Editing a nanobody against an Oxalicibacterium HPt domain

The site on this HPt domain-containing protein from Oxalicibacterium poses a problem of mixed chemistry. Its helices place greasy side chains beside charged ones and small glycine and serine residues, so a binder must cover nonpolar surface while accommodating polar groups.

Target: MSLSTAPPDADELDTVQSLLGEEFDAIARIFLADSAKRLIALDEAEQTADRLALEKISHILCGSSASLGATLLASHCREMETDARQGRLEQAGVRLQAIRDEHRRIVARLQHMIGDA

Starting nanobody: QVQLQESGGGLVAAGGSLRLSCAASGNIDSINLMGWYRQAPGKERELVASIASGGFTKYADSVKGRFTISRDNAKNTVYLAMASLKPEDTAVYYCAAESRRFDDDSGTYRKLKEYWGQGTQVTVSS

The predicted pose of the binder on its target:
Amino acid sequence: MSLSTAPPDADELDTVQSLLGEEFDAIARIFLADSAKRLIALDEAEQTADRLALEKISHILCGSSASLGATLLASHCREMETDARQGRLEQAGVRLQAIRDEHRRIVARLQHMIGDA
Amino acid sequence: QVQLQESGGGLVAAGGSLRLSCAASGNIDSINLMGWYRQAPGKERELVASIASGGFTKYADSVKGRFTISRDNAKNTVYLAMASLKPEDTAVYYCAAESRRFDDDSGTYRKLKEYWGQGTQVTVSS
Repeated sequence: MSLSTAPPDADELDTVQSLLGEEFDAIARIFLADSAKRLIALDEAEQTADRLALEKISHILCGSSASLGATLLASHCREMETDARQGRLEQAGVRLQAIRDEHRRIVARLQHMIGDA
Repeated sequence: QVQLQESGGGLVAAGGSLRLSCAASGNIDSINLMGWYRQAPGKERELVASIASGGFTKYADSVKGRFTISRDNAKNTVYLAMASLKPEDTAVYYCAAESRRFDDDSGTYRKLKEYWGQGTQVTVSS
């Protein structure tokens, strides 16, 4: 597994870690489990063209990603949510791929930051 | 409602080992973080180790390499394996469980529920 190249300022994880202190580790560990489940649910919703599920799951993942400083991930989720809200599912596969790629990068970043290796 | 049942404390010589257990019963879907805290006489309660529902762990620096936290998901039980025990590890050990969820209205993860066991004494003789 390798990290993809991301633009500068793609996330604010370090800043949010400084602000939250001890709470960051607990929240990050919970997010890792929650977000993995939500990606599975997004995959299923995309396969069945379930507009309402795409909108709802993307909304929640957007908020939870933003709360940790995963700002690019949140942005990709916002794009999916907006498309789904408007009934525009033609780009759902592209949106989901962007979400998966950035989620992979964020997972790797968080695992390093909480440091149990 | 969640209840925590602790076991495994006792008296042990320095260099020895103990294993603490904490079984959770009740509405298990509400719990996504469990762990162990300890409180020595005259000191504040401190985190020893915790484990999230996804299996991610955290340890206090003072116990890294000597203590291992693990979870048996089938039994909803968390264990603390303590090795190379020192007199400084003497304390009452408390199991704790938390329910945290992302709250859309506040935009943050919030602690909804917190549960504590009664505590079990660990005494390490010099």

All structures and binding changes here were computed, and none was measured in the lab. Residues are numbered sequentially along each chain, without an antibody numbering scheme. Each candidate was made from, and compared with, the best nanobody so far, called the template.

1. Per the model, F56P/F102Y/D104Q moved binding sharply downward. In the template, Phe56 in CDR2 lay against the target's Arg29, Leu32 and Gln111. In CDR3, Phe102 covered the target's Gly63 and Ser64, and Asp104 hydrogen-bonded to its His59. The candidate could not be placed reliably, and no single edit could be blamed.

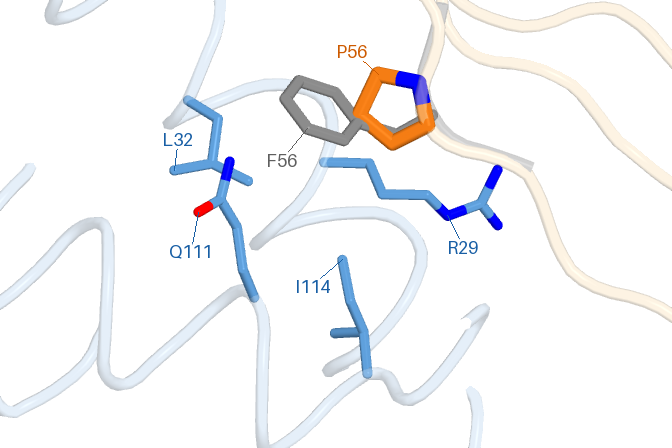
F56P laid onto the template's pose near Arg29, Leu32 and Gln111, with the old side chain gray, the new one orange and target residues blue. Only one of the repeated predictions is pictured each time, with dashes for its possible hydrogen bonds; the description keeps to bonds found in a majority of the models.

2. For G107L, the predicted change in binding was a large decrease. Gly107 in CDR3 had only grazed the target's Ser67, and the candidate's pose was uncertain. Leucine may have needed room, or a backbone shape, that this loop position could not offer.

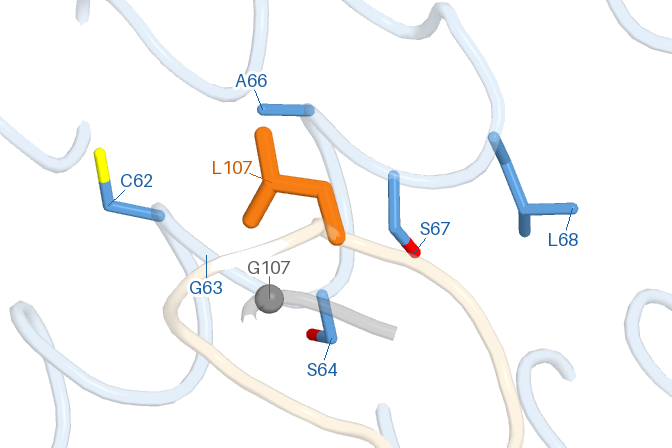
G107L overlaid on the template's pose near target Gly63, Ser64 and Ser67.

3. According to the structural model, T108P greatly decreased binding. Thr108 in CDR3 had no lasting target contact, so contacts do not explain why the complex became uncertain. Proline restricts the backbone and may have distorted the loop.

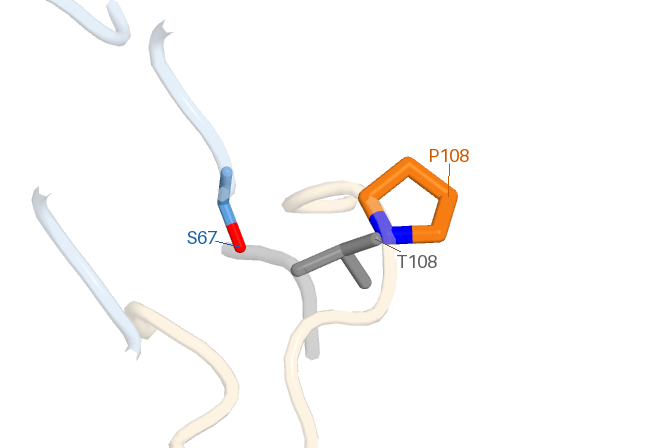
T108P near target Ser67.

4. F56P alone looked like a long step backward in the prediction. Besides its packing, Phe56 had shared a backbone hydrogen bond with the target's Arg29. Proline lacks both the broad ring face and a backbone NH, and either loss could explain why no dependable pose emerged.

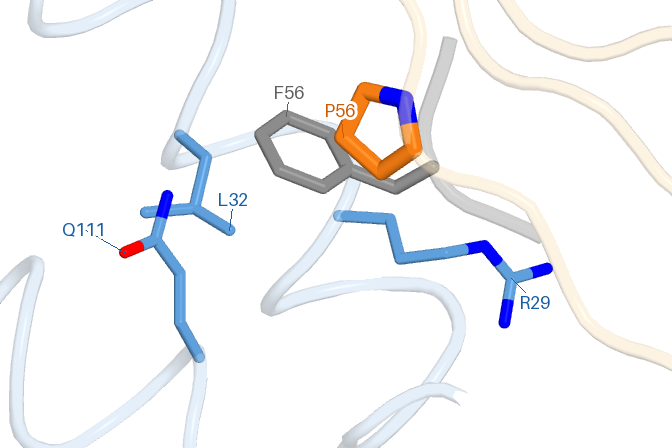
F56P with target Arg29, Leu32 and Gln111.

5. The expected effect of R100N was much weaker binding. Arg100 in CDR3 had formed a salt bridge with the target's Glu23 and leaned on its Ile30. The model found no convincing pose with asparagine, which is short, neutral and polar, and probably replaced neither interaction.

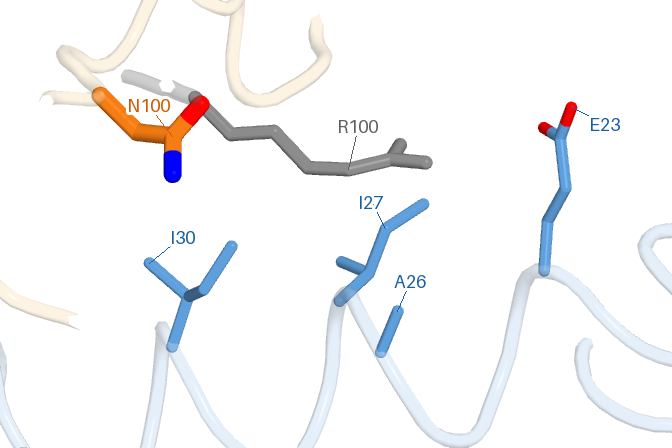
R100N with target Glu23, Ala26, Ile27 and Ile30.

6. Modelled binding for G54M/F102R/Y109V was far lower than for the template. Gly54 in CDR2 had skimmed the target's Ala33, while Tyr109 in CDR3 had spread over its Ile27, Ile30, Phe31 and Ser64. Losing the rings at 102 and 109 plausibly uncovered much of the site, but the pose was unresolved and the edits inseparable.

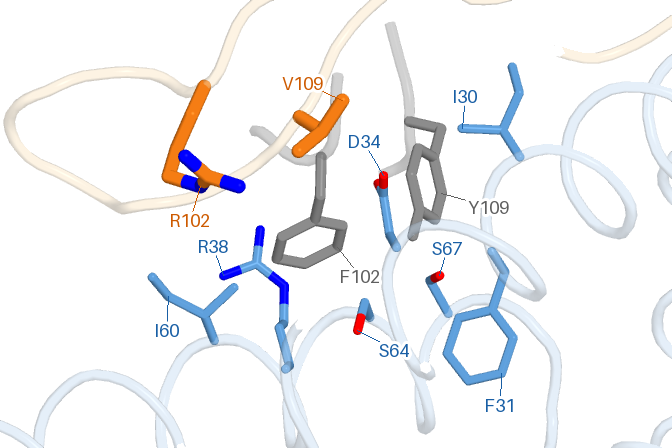
Y109V and F102R overlaid on the template's pose near target Ile30, Phe31, Ile60 and Ser64.

7. Per the model, F102N moved binding downward. The target's Gly63 and Ser64 have little side-chain bulk, which lets a flat ring such as Phe102 approach the helix closely. Asparagine presumably covered this patch poorly, though its placement was uncertain.

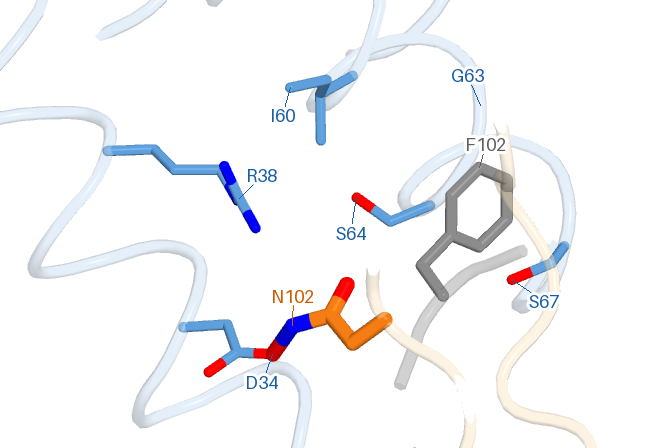
F102N with target Ile60, Gly63, Ser64 and Ser67.

8. For S50F/Y59L/G107I, the computed change was a large decrease in binding. In CDR2, Ser50 had hydrogen-bonded to the target's Arg29, and Tyr59 had brushed its Asp116. The candidate gave up the serine hydroxyl and added bulk at 50 and 107. No trustworthy pose showed which change mattered.

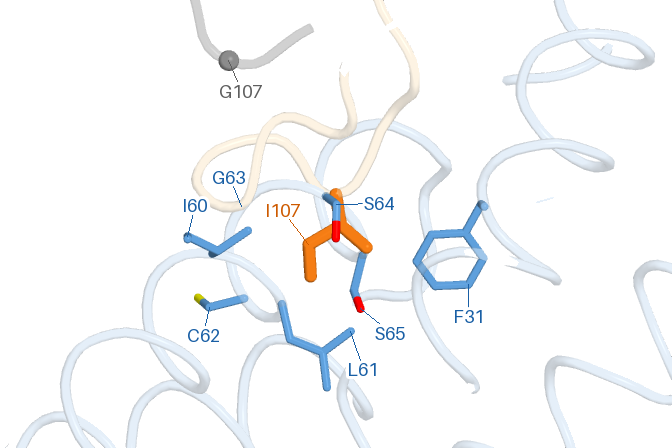
G107I overlaid on the template's pose near target Ile60, Gly63 and Ser64.

9. According to the structural model, A52Q strongly decreased binding. The methyl group of Ala52 in CDR2 had rested against the target's Arg29. Glutamine can hydrogen-bond to arginine, but the candidate had no clear placement, perhaps because the longer side chain did not fit.

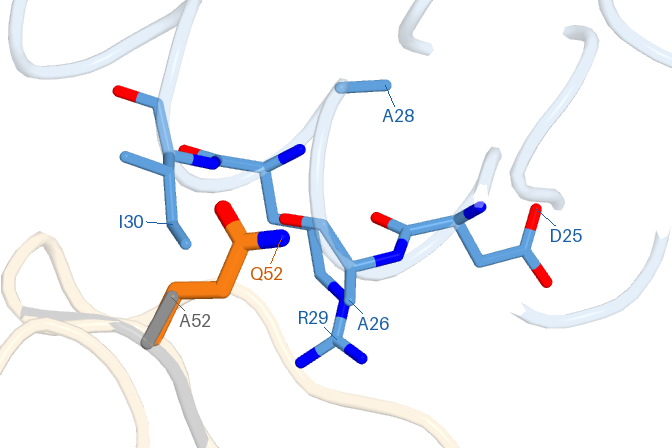
A52Q overlaid on the template's pose near target Asp25, Ala26, Arg29 and Ile30.

10. F56Y/R100I/D104G looked like a major setback in the prediction, and left the pose unsettled. It kept a ring at 56 but removed the side chains that had paired with the target's Glu23 and His59. Even the conservative tyrosine could not be judged apart from its companions.

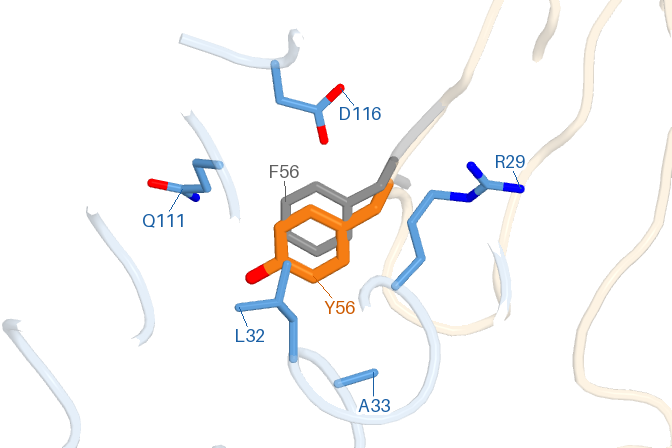
F56Y with target Arg29, Leu32, Ala33 and Gln111.

11. The expected effect of N32D/S50T/G107D was much weaker binding. Asn32 in CDR1 had sat against the target's Ile30, where a charge could be costly to bury. Threonine kept a hydroxyl at 50 but added a methyl, and 107 lost its glycine. Without a reliable pose, each remained a possible cause.

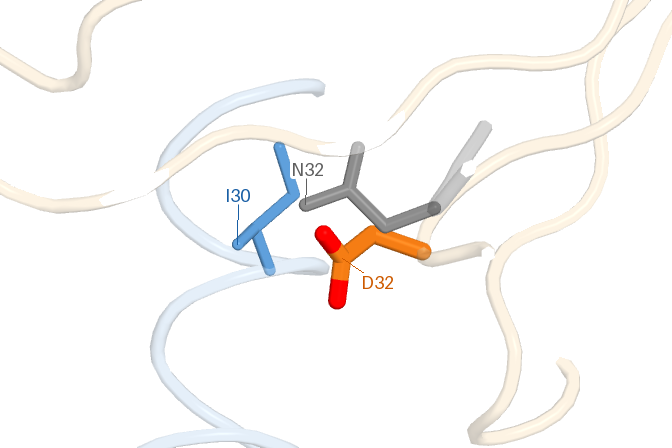
N32D beside target Ile30.

12. Modelled binding for N32Y was far below the template's. A ring might seem a better partner than asparagine for the target's Ile30, yet the model could not settle on a complex. Tyrosine may have been too large for this spot.

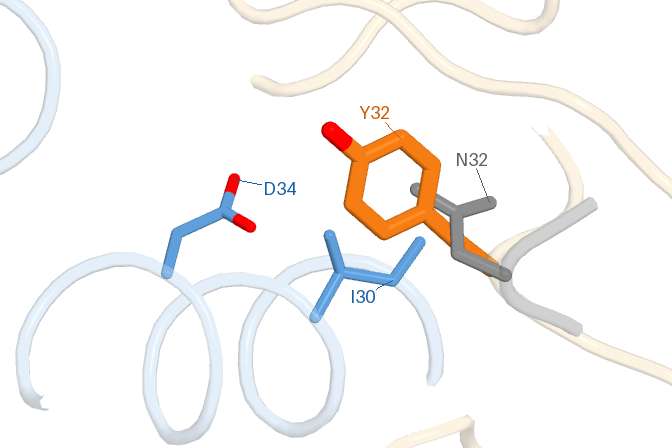
N32Y overlaid on the template's pose near target Ile30 and Asp34.

13. Per the model, R100Y moved binding sharply upward. The salt bridge to the target's Glu23 disappeared, but Tyr100 lay across its Ala26 and Ile27 as well as Ile30. The nanobody's Ser50 also gained a backbone hydrogen bond with the target's Arg29. Covering this nonpolar patch was apparently worth more than the charge pair, whereas asparagine had offered neither. This candidate became the template.

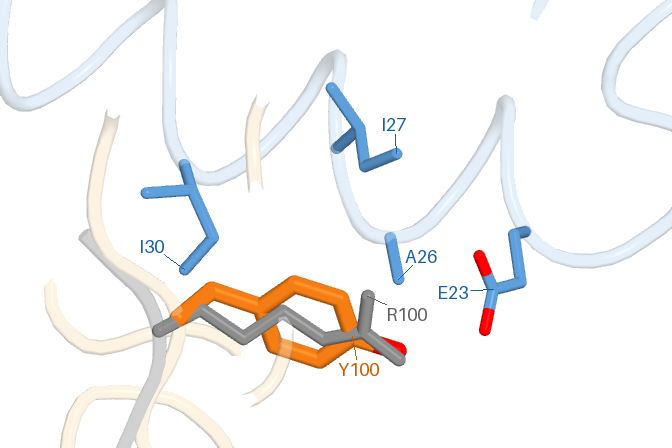
R100Y with target Glu23, Ala26, Ile27 and Ile30.

14. For G107P, the predicted change in binding was a large decrease. Gly107 had lightly touched the target's Gly63 and Ser67, while proline kept only the slight contact with Ser67. The nanobody's Asp104 also stopped packing against the target's His59. Since leucine had fared poorly here too, the loop probably depended on glycine's small size or backbone freedom.

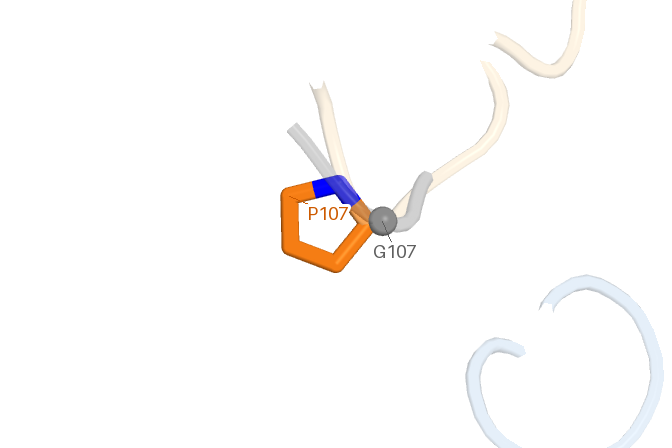
G107P, with no target residue near enough to be drawn.

15. According to the structural model, L33A/S50G/F102L greatly decreased binding. Leu33 in CDR1 had grazed the target's Ala26 and Arg29. All three side chains shrank, removing the hydroxyl at 50 and the ring over the target's Gly63 and Ser64. The pose was indeterminate, and the loss could not be assigned to one edit.

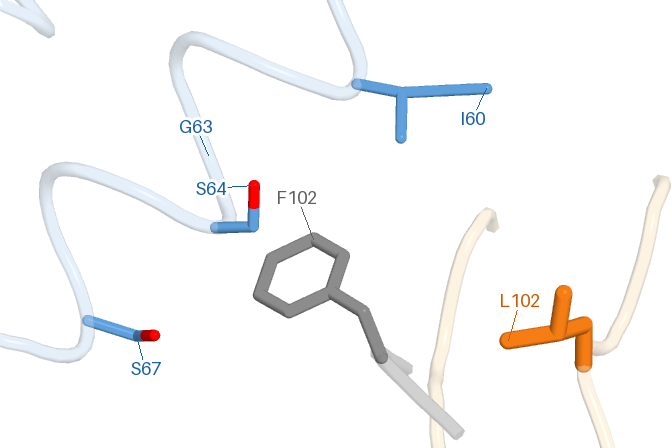
F102L overlaid on the template's pose near target Ile60, Gly63 and Ser64.

16. S30E/S53T/R110E looked like an improvement in the prediction. Ser53 in CDR2 had brushed only the target's Ala33, while threonine also reached lightly toward its Arg29 and Lys37. Positions 30 in CDR1 and 110 in CDR3 made no persistent contact before or after. The added negative charge might have suited the site's basic residues, but the contacts explained little and no edit was tested alone. All three were carried into the template.

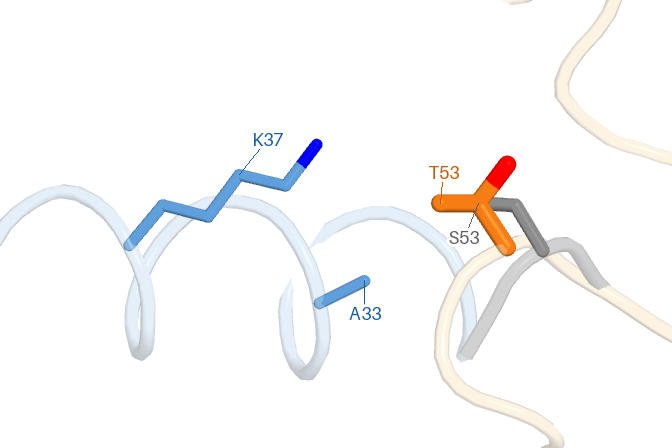
S53T with target Ala33 and Lys37.

17. The expected effect of F56M/Y100W/L112I was that binding became neither appreciably stronger nor weaker. Met56 kept the backbone hydrogen bond to the target's Arg29 and the packing against Arg29 and Leu32, trading Ala33 for Gln111 and Ile114. Trp100 covered the same target patch as tyrosine and added Glu23, while position 112 in CDR3 still had no stable contact. Large nonpolar replacements seemed tolerable, although opposing effects could have cancelled. The template was retained.

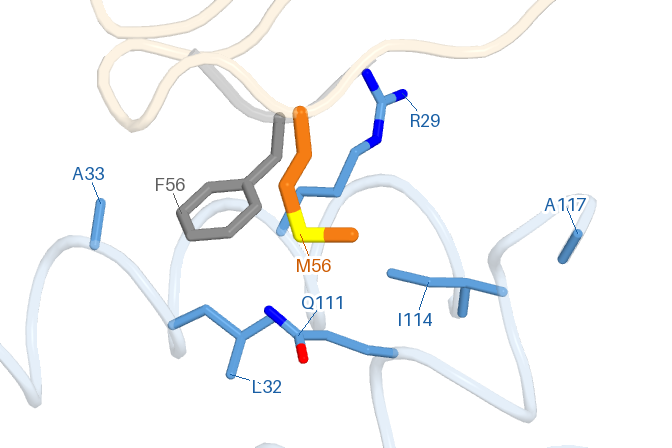
F56M with target Arg29, Leu32, Ala33, Gln111 and Ile114.

The best design was candidate 16, carrying S30E/S53T/R100Y/R110E. It had a confidently modelled interface and was predicted to bind far better than the starting nanobody.

Final nanobody: QVQLQESGGGLVAAGGSLRLSCAASGNIDEINLMGWYRQAPGKERELVASIATGGFTKYADSVKGRFTISRDNAKNTVYLAMASLKPEDTAVYYCAAESYRFDDDSGTYEKLKEYWGQGTQVTVSS

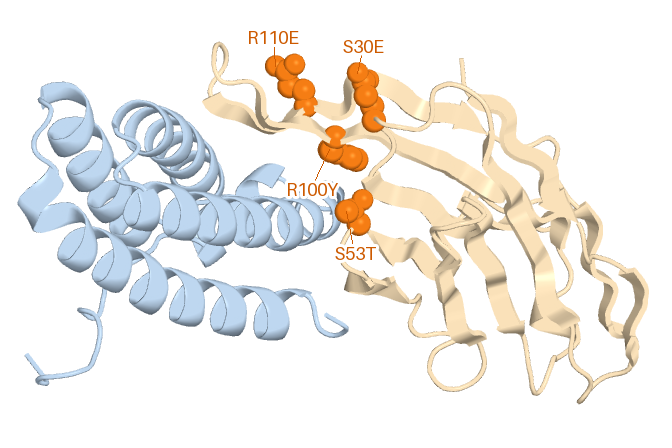
The final complex, with the target pale blue, the nanobody pale orange and side chains that differ from the start as orange spheres.

For this target, the predictions favored aromatic cover from CDR3: Tyr100 over the target's Ala26, Ile27 and Ile30, Tyr109 over its Ile27, Ile30, Phe31 and Ser64, and Phe102 over its Gly63 and Ser64. Around the target's Arg29, they favored a small Ala52, a hydrogen-bonding Ser50 and a large nonpolar side chain at 56. The nanobody's Lys58 kept a salt bridge to the target's Asp25, and its Asp104 a hydrogen bond to the target's His59. Positions 50, 58, 104 and 109 were never edited alone, so their preferences are less certain.

The predictions argued against proline at nanobody positions 56, 107 and 108, asparagine at 100 or 102, and added bulk at 32, 52 or 107, where even a residue with little direct contact appeared to need to stay glycine.